Student: A glutamate in a loop, close to a histidine and a proline, marks this site on the cyclin-dependent kinases regulatory subunit from Rhizopus microsporus. The binder is a nanobody, numbered sequentially along its chain.

Target sequence: MERVQKQKDVLDYEDKITYSSRYFDDIYEYRHVILPLEIARWLPHHGLMTEEECRALGVSQSVGWQHYMVHAPEPHILLFRRERDFLKKYPELAEKMKEEQEAKKREKEEELIKPRERDESMTTLSESSNAKPDAFVPEKP

Starting nanobody: EVQLVESGGGVVQPGGSLRLSCVASRITVGDNPMAWYRQTPGNQRDWLATILGKSLILYADSVKGRFTVSRDNAKNTVYLQMNSLRPEDTALYYCRDSNHDYWGQGTLVTVSS

How do they meet?

Tutor: That glutamate is the target's E74, which lies with H71 against the binder's CDR2. Nearby target strands carry Y30, H32, I34, I77 and L79, and another loop carries Y23 and D25. All the structures and binding outcomes here come from computation, and none is a measurement.

Student: The first mutant has S55A and L58P in the binder's CDR2. S55 hydrogen-bonds to target H71 and, through a backbone contact, E74, while L58 rests against target Y23. What's the verdict?

Tutor: Strongly detrimental, by prediction, with no reliable pose. Alanine lacks the hydroxyl, and proline shortens the side chain and constrains the backbone. Either could be responsible.

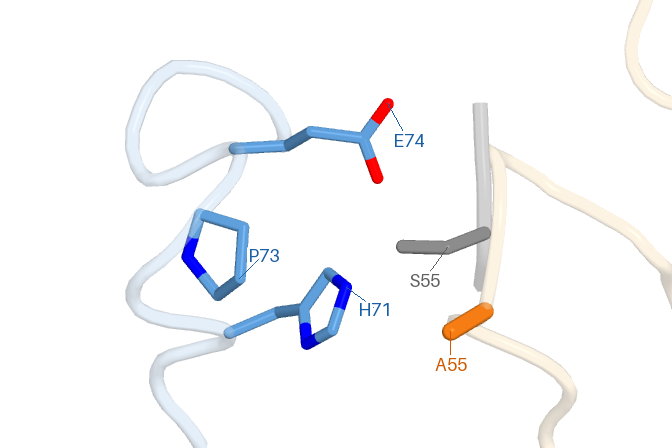
S55A beside target H71, P73 and E74, with the old side chain gray, the new one orange and target residues blue. In every panel, a dashed line is a polar contact in that particular model; a bond that most other predictions lack is treated as absent in the text.

Student: Back on the starting design, take G53R and S55I. G53, also in CDR2, only grazes target E74 and I77, and S55 bonds to H71 and E74. Is binding gained or reduced?

Tutor: Greatly reduced in the model, and no placement is convincing. Arginine may not fit where glycine sits, and isoleucine offers no side-chain hydrogen bond.

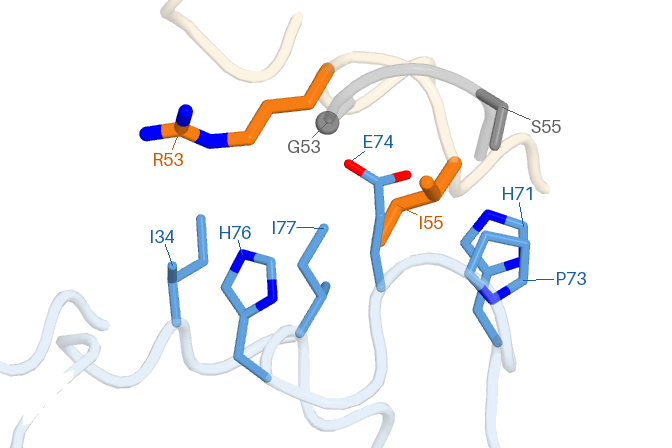
G53R and S55I overlaid on the earlier pose, near target I34, H71, E74 and I77.

Student: What's the likely effect of K54H with R96N? K54 lies against target E74 and makes a backbone hydrogen bond to it. R96, in CDR3, hydrogen-bonds to target S21.

Tutor: Likely a gain in binding, so both carry forward in the best design so far. H54 keeps both contacts with E74, while N96 has no lasting partner. The contacts don't explain the gain, but neither the lysine's charge nor the S21 bond seems essential.

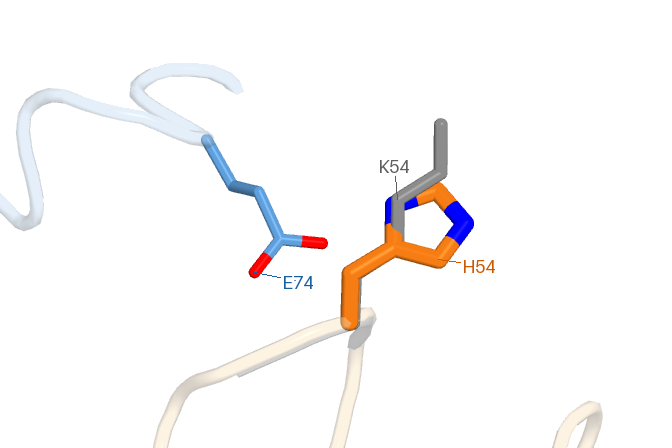
K54H next to target E74.

Student: Is binding lost with L52V and H54L? In CDR2, L52 sits against target H32 and I77, and H54 has those two contacts with E74.

Tutor: No, it's predicted to be gained, and both are kept. V52 retains I77 but leaves H32, L54 preserves both E74 contacts, and the binder's S55 adds a hydrogen bond to E74. The loop may settle more snugly, though neither substitution can take the credit alone.

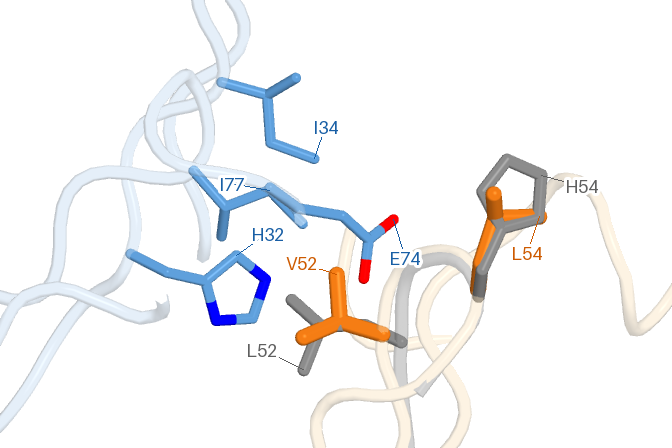
L52V and H54L among target H32, I34, E74 and I77.

Student: Now L56V and S98R. L56, in CDR2, nestles against target H71 and L79, and S98, in CDR3, just brushes target S20 and S21. Your verdict?

Tutor: The prediction is heavily detrimental, leaving no trustworthy pose. Valine is shorter and branches next to the backbone, so it may not reach where leucine does. The bulky arginine could also interfere.

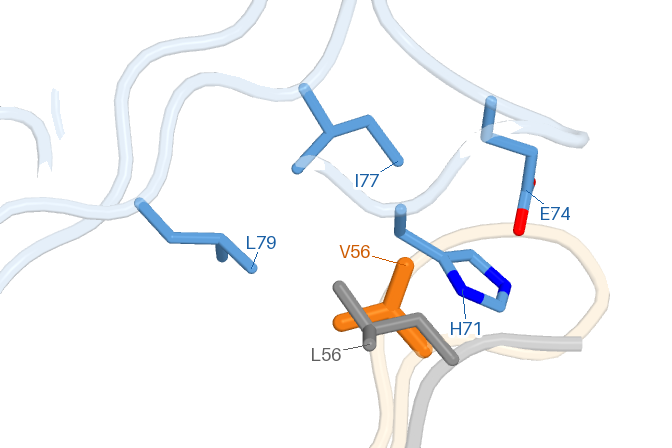
L56V with target H71, E74, I77 and L79.

Student: Is binding gained or reduced with S55P and L58V? S55 now hydrogen-bonds to both H71 and E74 on the target, and L58 leans on Y23.

Tutor: Computed binding is sharply reduced, and the complex has no dependable geometry. Proline has neither a hydroxyl nor a backbone NH to donate, and valine may fall short of the tyrosine ring.

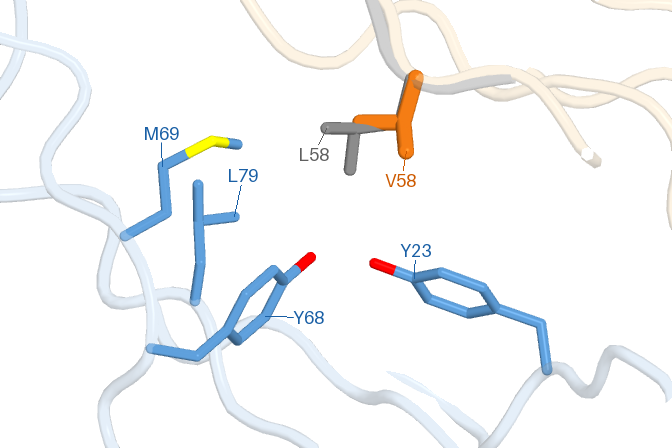
L58V overlaid on the earlier pose, with target Y23, Y68, M69 and L79.

Student: What's the likely effect of V52I and N99F? V52 touches target I77, and N99, in CDR3, skims target T18, Y19, S20 and H32.

Tutor: Likely no real change, so neither is kept. I52 reaches H32 as well as I77, and F99 lies against all four of those neighbors plus target I34. A larger contact surface need not improve predicted binding, and the contacts don't reveal why it adds nothing here.

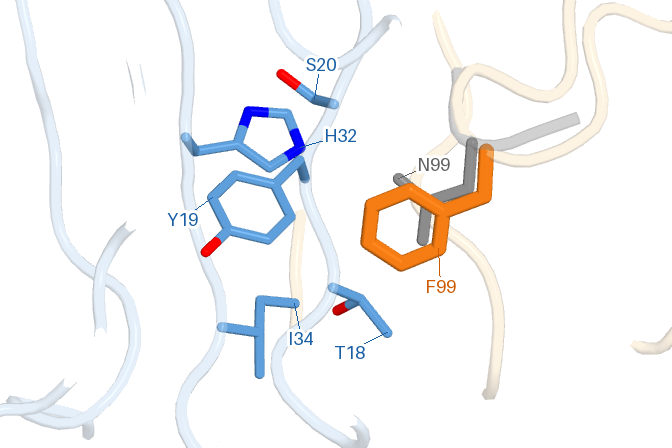
N99F beside target T18, Y19, S20, H32 and I34.

Student: Is binding lost with L56Q and L58I? These leucines cover target H71 and L79, and target Y23, respectively.

Tutor: Yes, predicted binding declines steeply, with no credible pose. Glutamine puts a polar amide where the target offers a leucine. Isoleucine stays hydrophobic but moves the branch point, which might also spoil the fit.

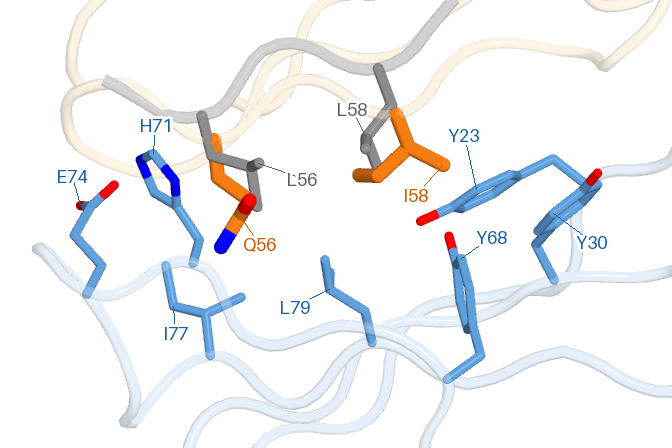
L56Q and L58I facing target Y23, H71, I77 and L79.

Student: Here V52I comes with S98P. V52 contacts target I77, and S98 hardly meets S20 and S21. What's the verdict?

Tutor: Neutral in the model, and the best design so far stands. I52 again adds H32, and P98 makes backbone hydrogen bonds with S21. Bonds at this edge may be worth little because they replace bonds to water.

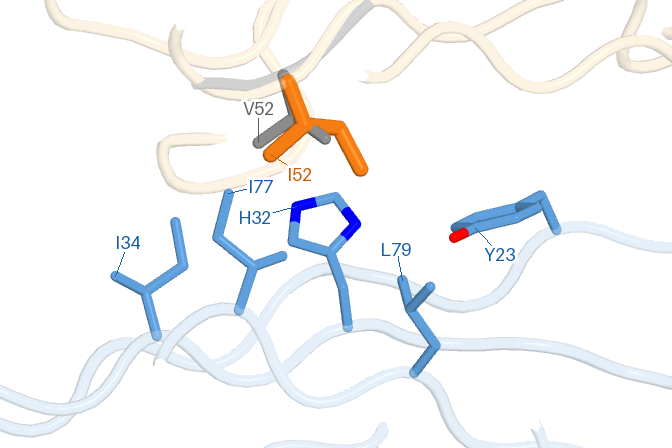
V52I among target Y23, H32, I34, I77 and L79.

Student: Is binding gained or reduced with T50K and S55H? T50, in CDR2, scarcely reaches target H32, and S55 bonds to H71 and E74.

Tutor: It's predicted to be much reduced, and the binder finds no clear position. Histidine can hydrogen-bond, but its ring may be too big for serine's place. Lysine adds length and charge near H32, another possible cause.

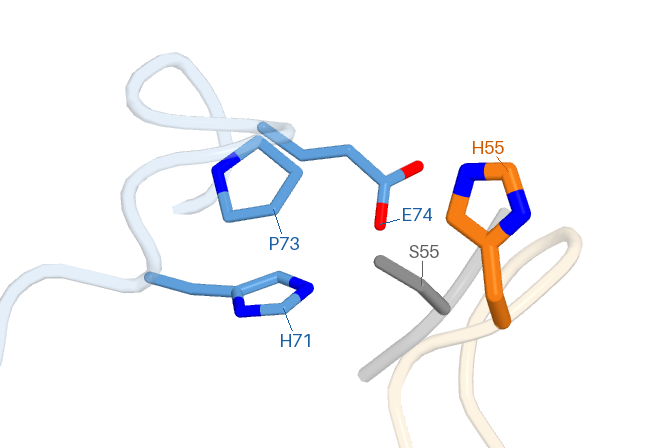
S55H next to target H71, P73 and E74.

Student: What's the likely effect of P33T and S55T? P33, in CDR1, presses on target H32, and S55 has its bonds to H71 and E74.

Tutor: Likely a gain, and both join the best design so far. T33 only grazes H32, while T55 preserves all of serine's hydrogen bonds. The binder's framework W47 regains contact with target Y30, and L56 adds target I77. Threonine keeps a small hydroxyl side chain, and its methyl may steady the loop, although P33T could contribute too.

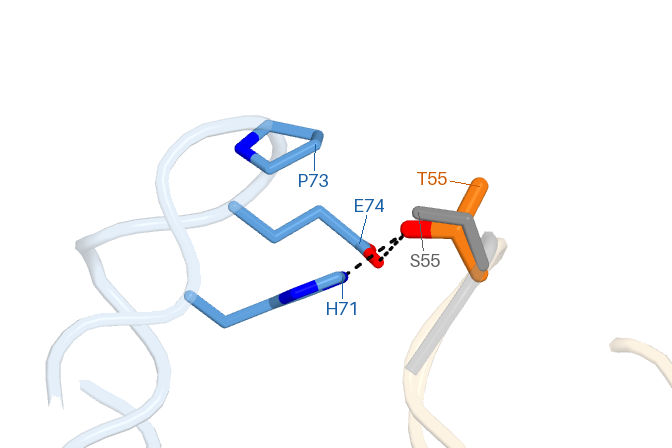
S55T with target H71, P73 and E74.

Student: Is binding lost with L54D and L58E? L54 has its packing and backbone bond with target E74, and L58 now touches target L79 as well as Y23.

Tutor: Yes, modelled binding falls a long way, and the binder adopts a different pose. D54 has no stable contact, and E58 hydrogen-bonds to target S21 instead. Aspartate would probably repel E74, and glutamate is a poor match for the largely nonpolar Y23 and L79.

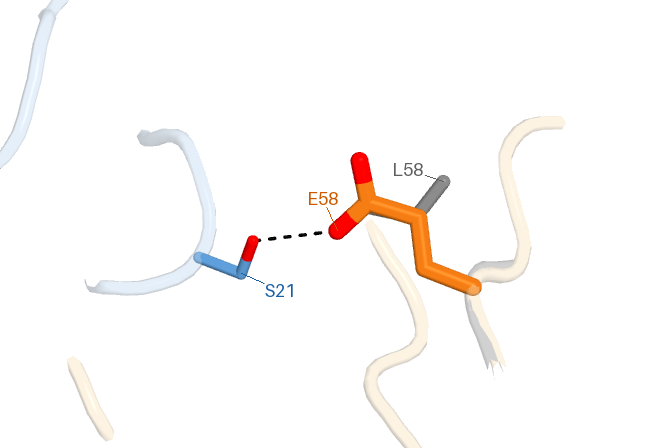
L58E and target S21, with the two binders superimposed.

Student: What's the verdict on T50S and L54P? T50 is just within reach of target H32, and L54 holds E74 by packing and a backbone bond.

Tutor: Very detrimental, as computed, with a shifted pose. S50 has no consistent contact, and P54 still lies against E74 but loses the bond, plausibly because proline has no backbone NH. The binder's T33 gains packing and a hydrogen bond with H32, and L56 a backbone bond to E74, but W47 loses Y30.

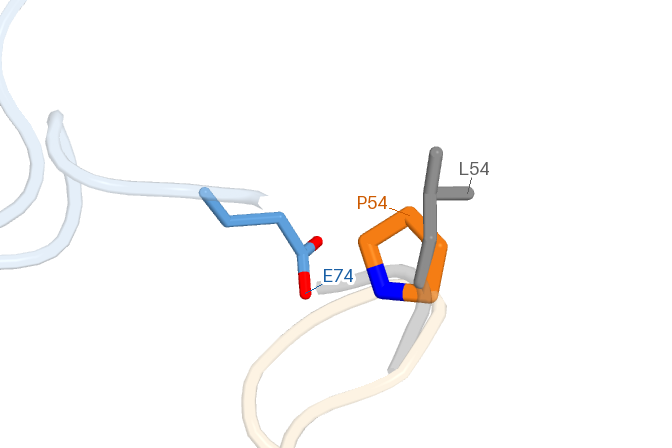
L54P beside target E74.

Student: Is binding gained or reduced with G53E and L54I? G53 lightly touches target E74 and I77, and L54 packs and bonds with E74.

Tutor: Markedly reduced, the model says. E53 fits against target I34 and I77 but brings its negative charge close to E74. I54 keeps the backbone bond and loses the packing, while L56 gains a backbone bond to E74. Repulsion and the lost packing are both plausible causes.

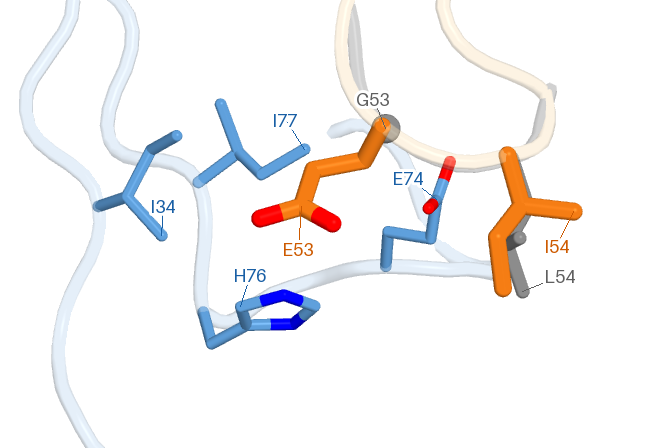
G53E and L54I near target I34, E74, H76 and I77.

Student: What's the likely effect of T55R and L56H? T55 bonds to target H71 and E74. L56 sits among H71, I77 and L79, and now has a backbone bond to H71.

Tutor: Likely a large loss, with no well-defined pose. Arginine might seem a natural partner for E74, but it is probably too long for this spot. Histidine also brings polarity to a hydrophobic patch.

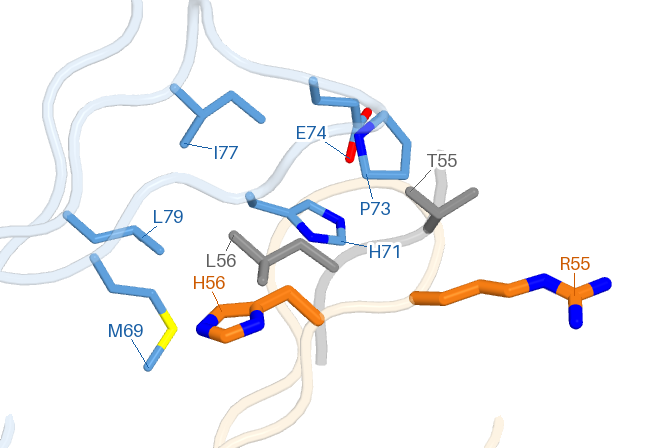
T55R and L56H with target H71, E74, I77 and L79.

Student: Is binding lost with V52I and N96R? In the best design so far, V52 meets both H32 and I77 on the target, and N96 has no regular partner.

Tutor: No, it's predicted to be preserved, though the pose moves, and neither is kept. I52 has the same partners as valine, and R96 restores the hydrogen bond to S21. That bond again appears dispensable.

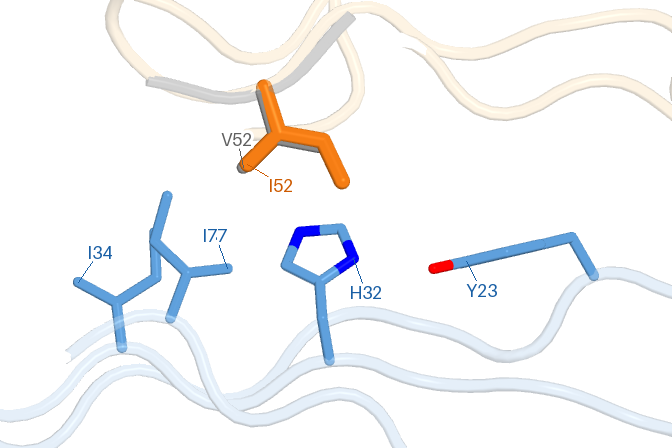
V52I with target Y23, H32, I34 and I77.

Student: And the verdict on V52I with L56M? V52 rests on target H32 and I77, and L56 on H71, I77 and L79, with its backbone bond to H71.

Tutor: Severely detrimental, by prediction. I52 keeps its partners, but M56 retains only the packing against H71. Since V52I appears in three neutral mutants, methionine is the likelier cause. Being hydrophobic seems insufficient here without leucine's branched shape.

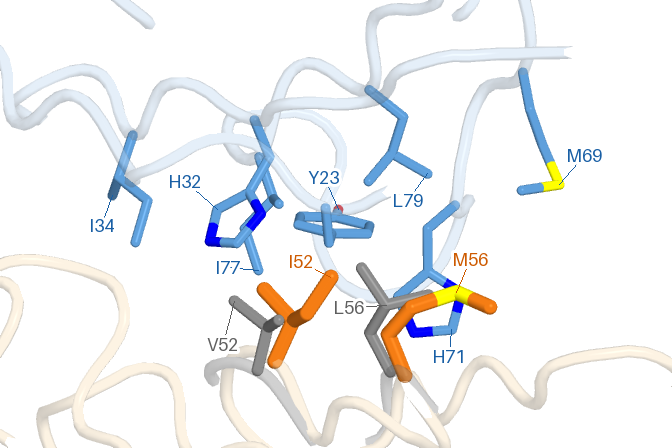
V52I and L56M among target H32, H71, I77 and L79.

Student: Which design comes out best overall?

Tutor: The one carrying P33T, L52V, K54L, S55T and R96N. Its interface is modelled with confidence, and it is predicted to bind far better than the starting design.

Final sequence: EVQLVESGGGVVQPGGSLRLSCVASRITVGDNTMAWYRQTPGNQRDWLATIVGLTLILYADSVKGRFTVSRDNAKNTVYLQMNSLRPEDTALYYCNDSNHDYWGQGTLVTVSS

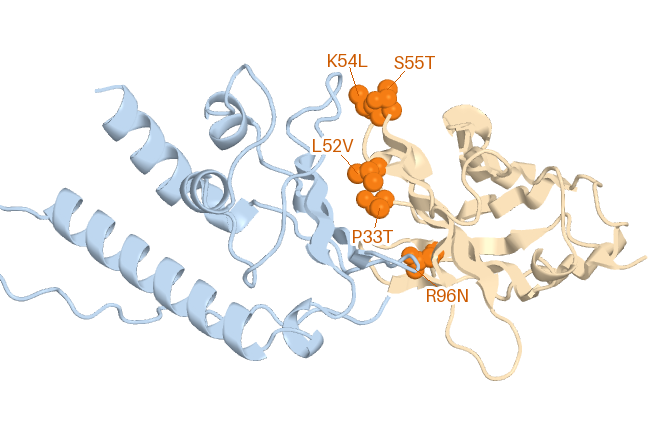
The whole final complex, with the target pale blue, the binder pale orange and side chains that differ from the start as orange spheres.

Student: So what does this target want from a binder?

Tutor: The predictions favor a closely fitted CDR2, though the substitutions come in pairs, so single-position preferences are inferences. At binder position 55 they favor a small hydroxyl side chain, threonine or serine, bonding to target H71 and E74. Position 54 should both pack against E74 and keep its backbone bond, as leucine does.

They also favor leucine at 56, against target H71, I77 and L79, and at 58, against Y23 and L79. Every mutant replacing either leucine fares far worse. Valine or isoleucine suits 52, over target H32 and I77, and the binder's W47 covers Y23 and Y30. Its D61 stays near the like-charged target D25, a possible weakness that no mutant tests.

The predictions argue for keeping the binder's G53 and T50, and for avoiding acidic side chains near E74, proline at 54, 55 or 58, and bulk at 55. Extra CDR3 contacts around target S20 and S21 bring no clear computed benefit.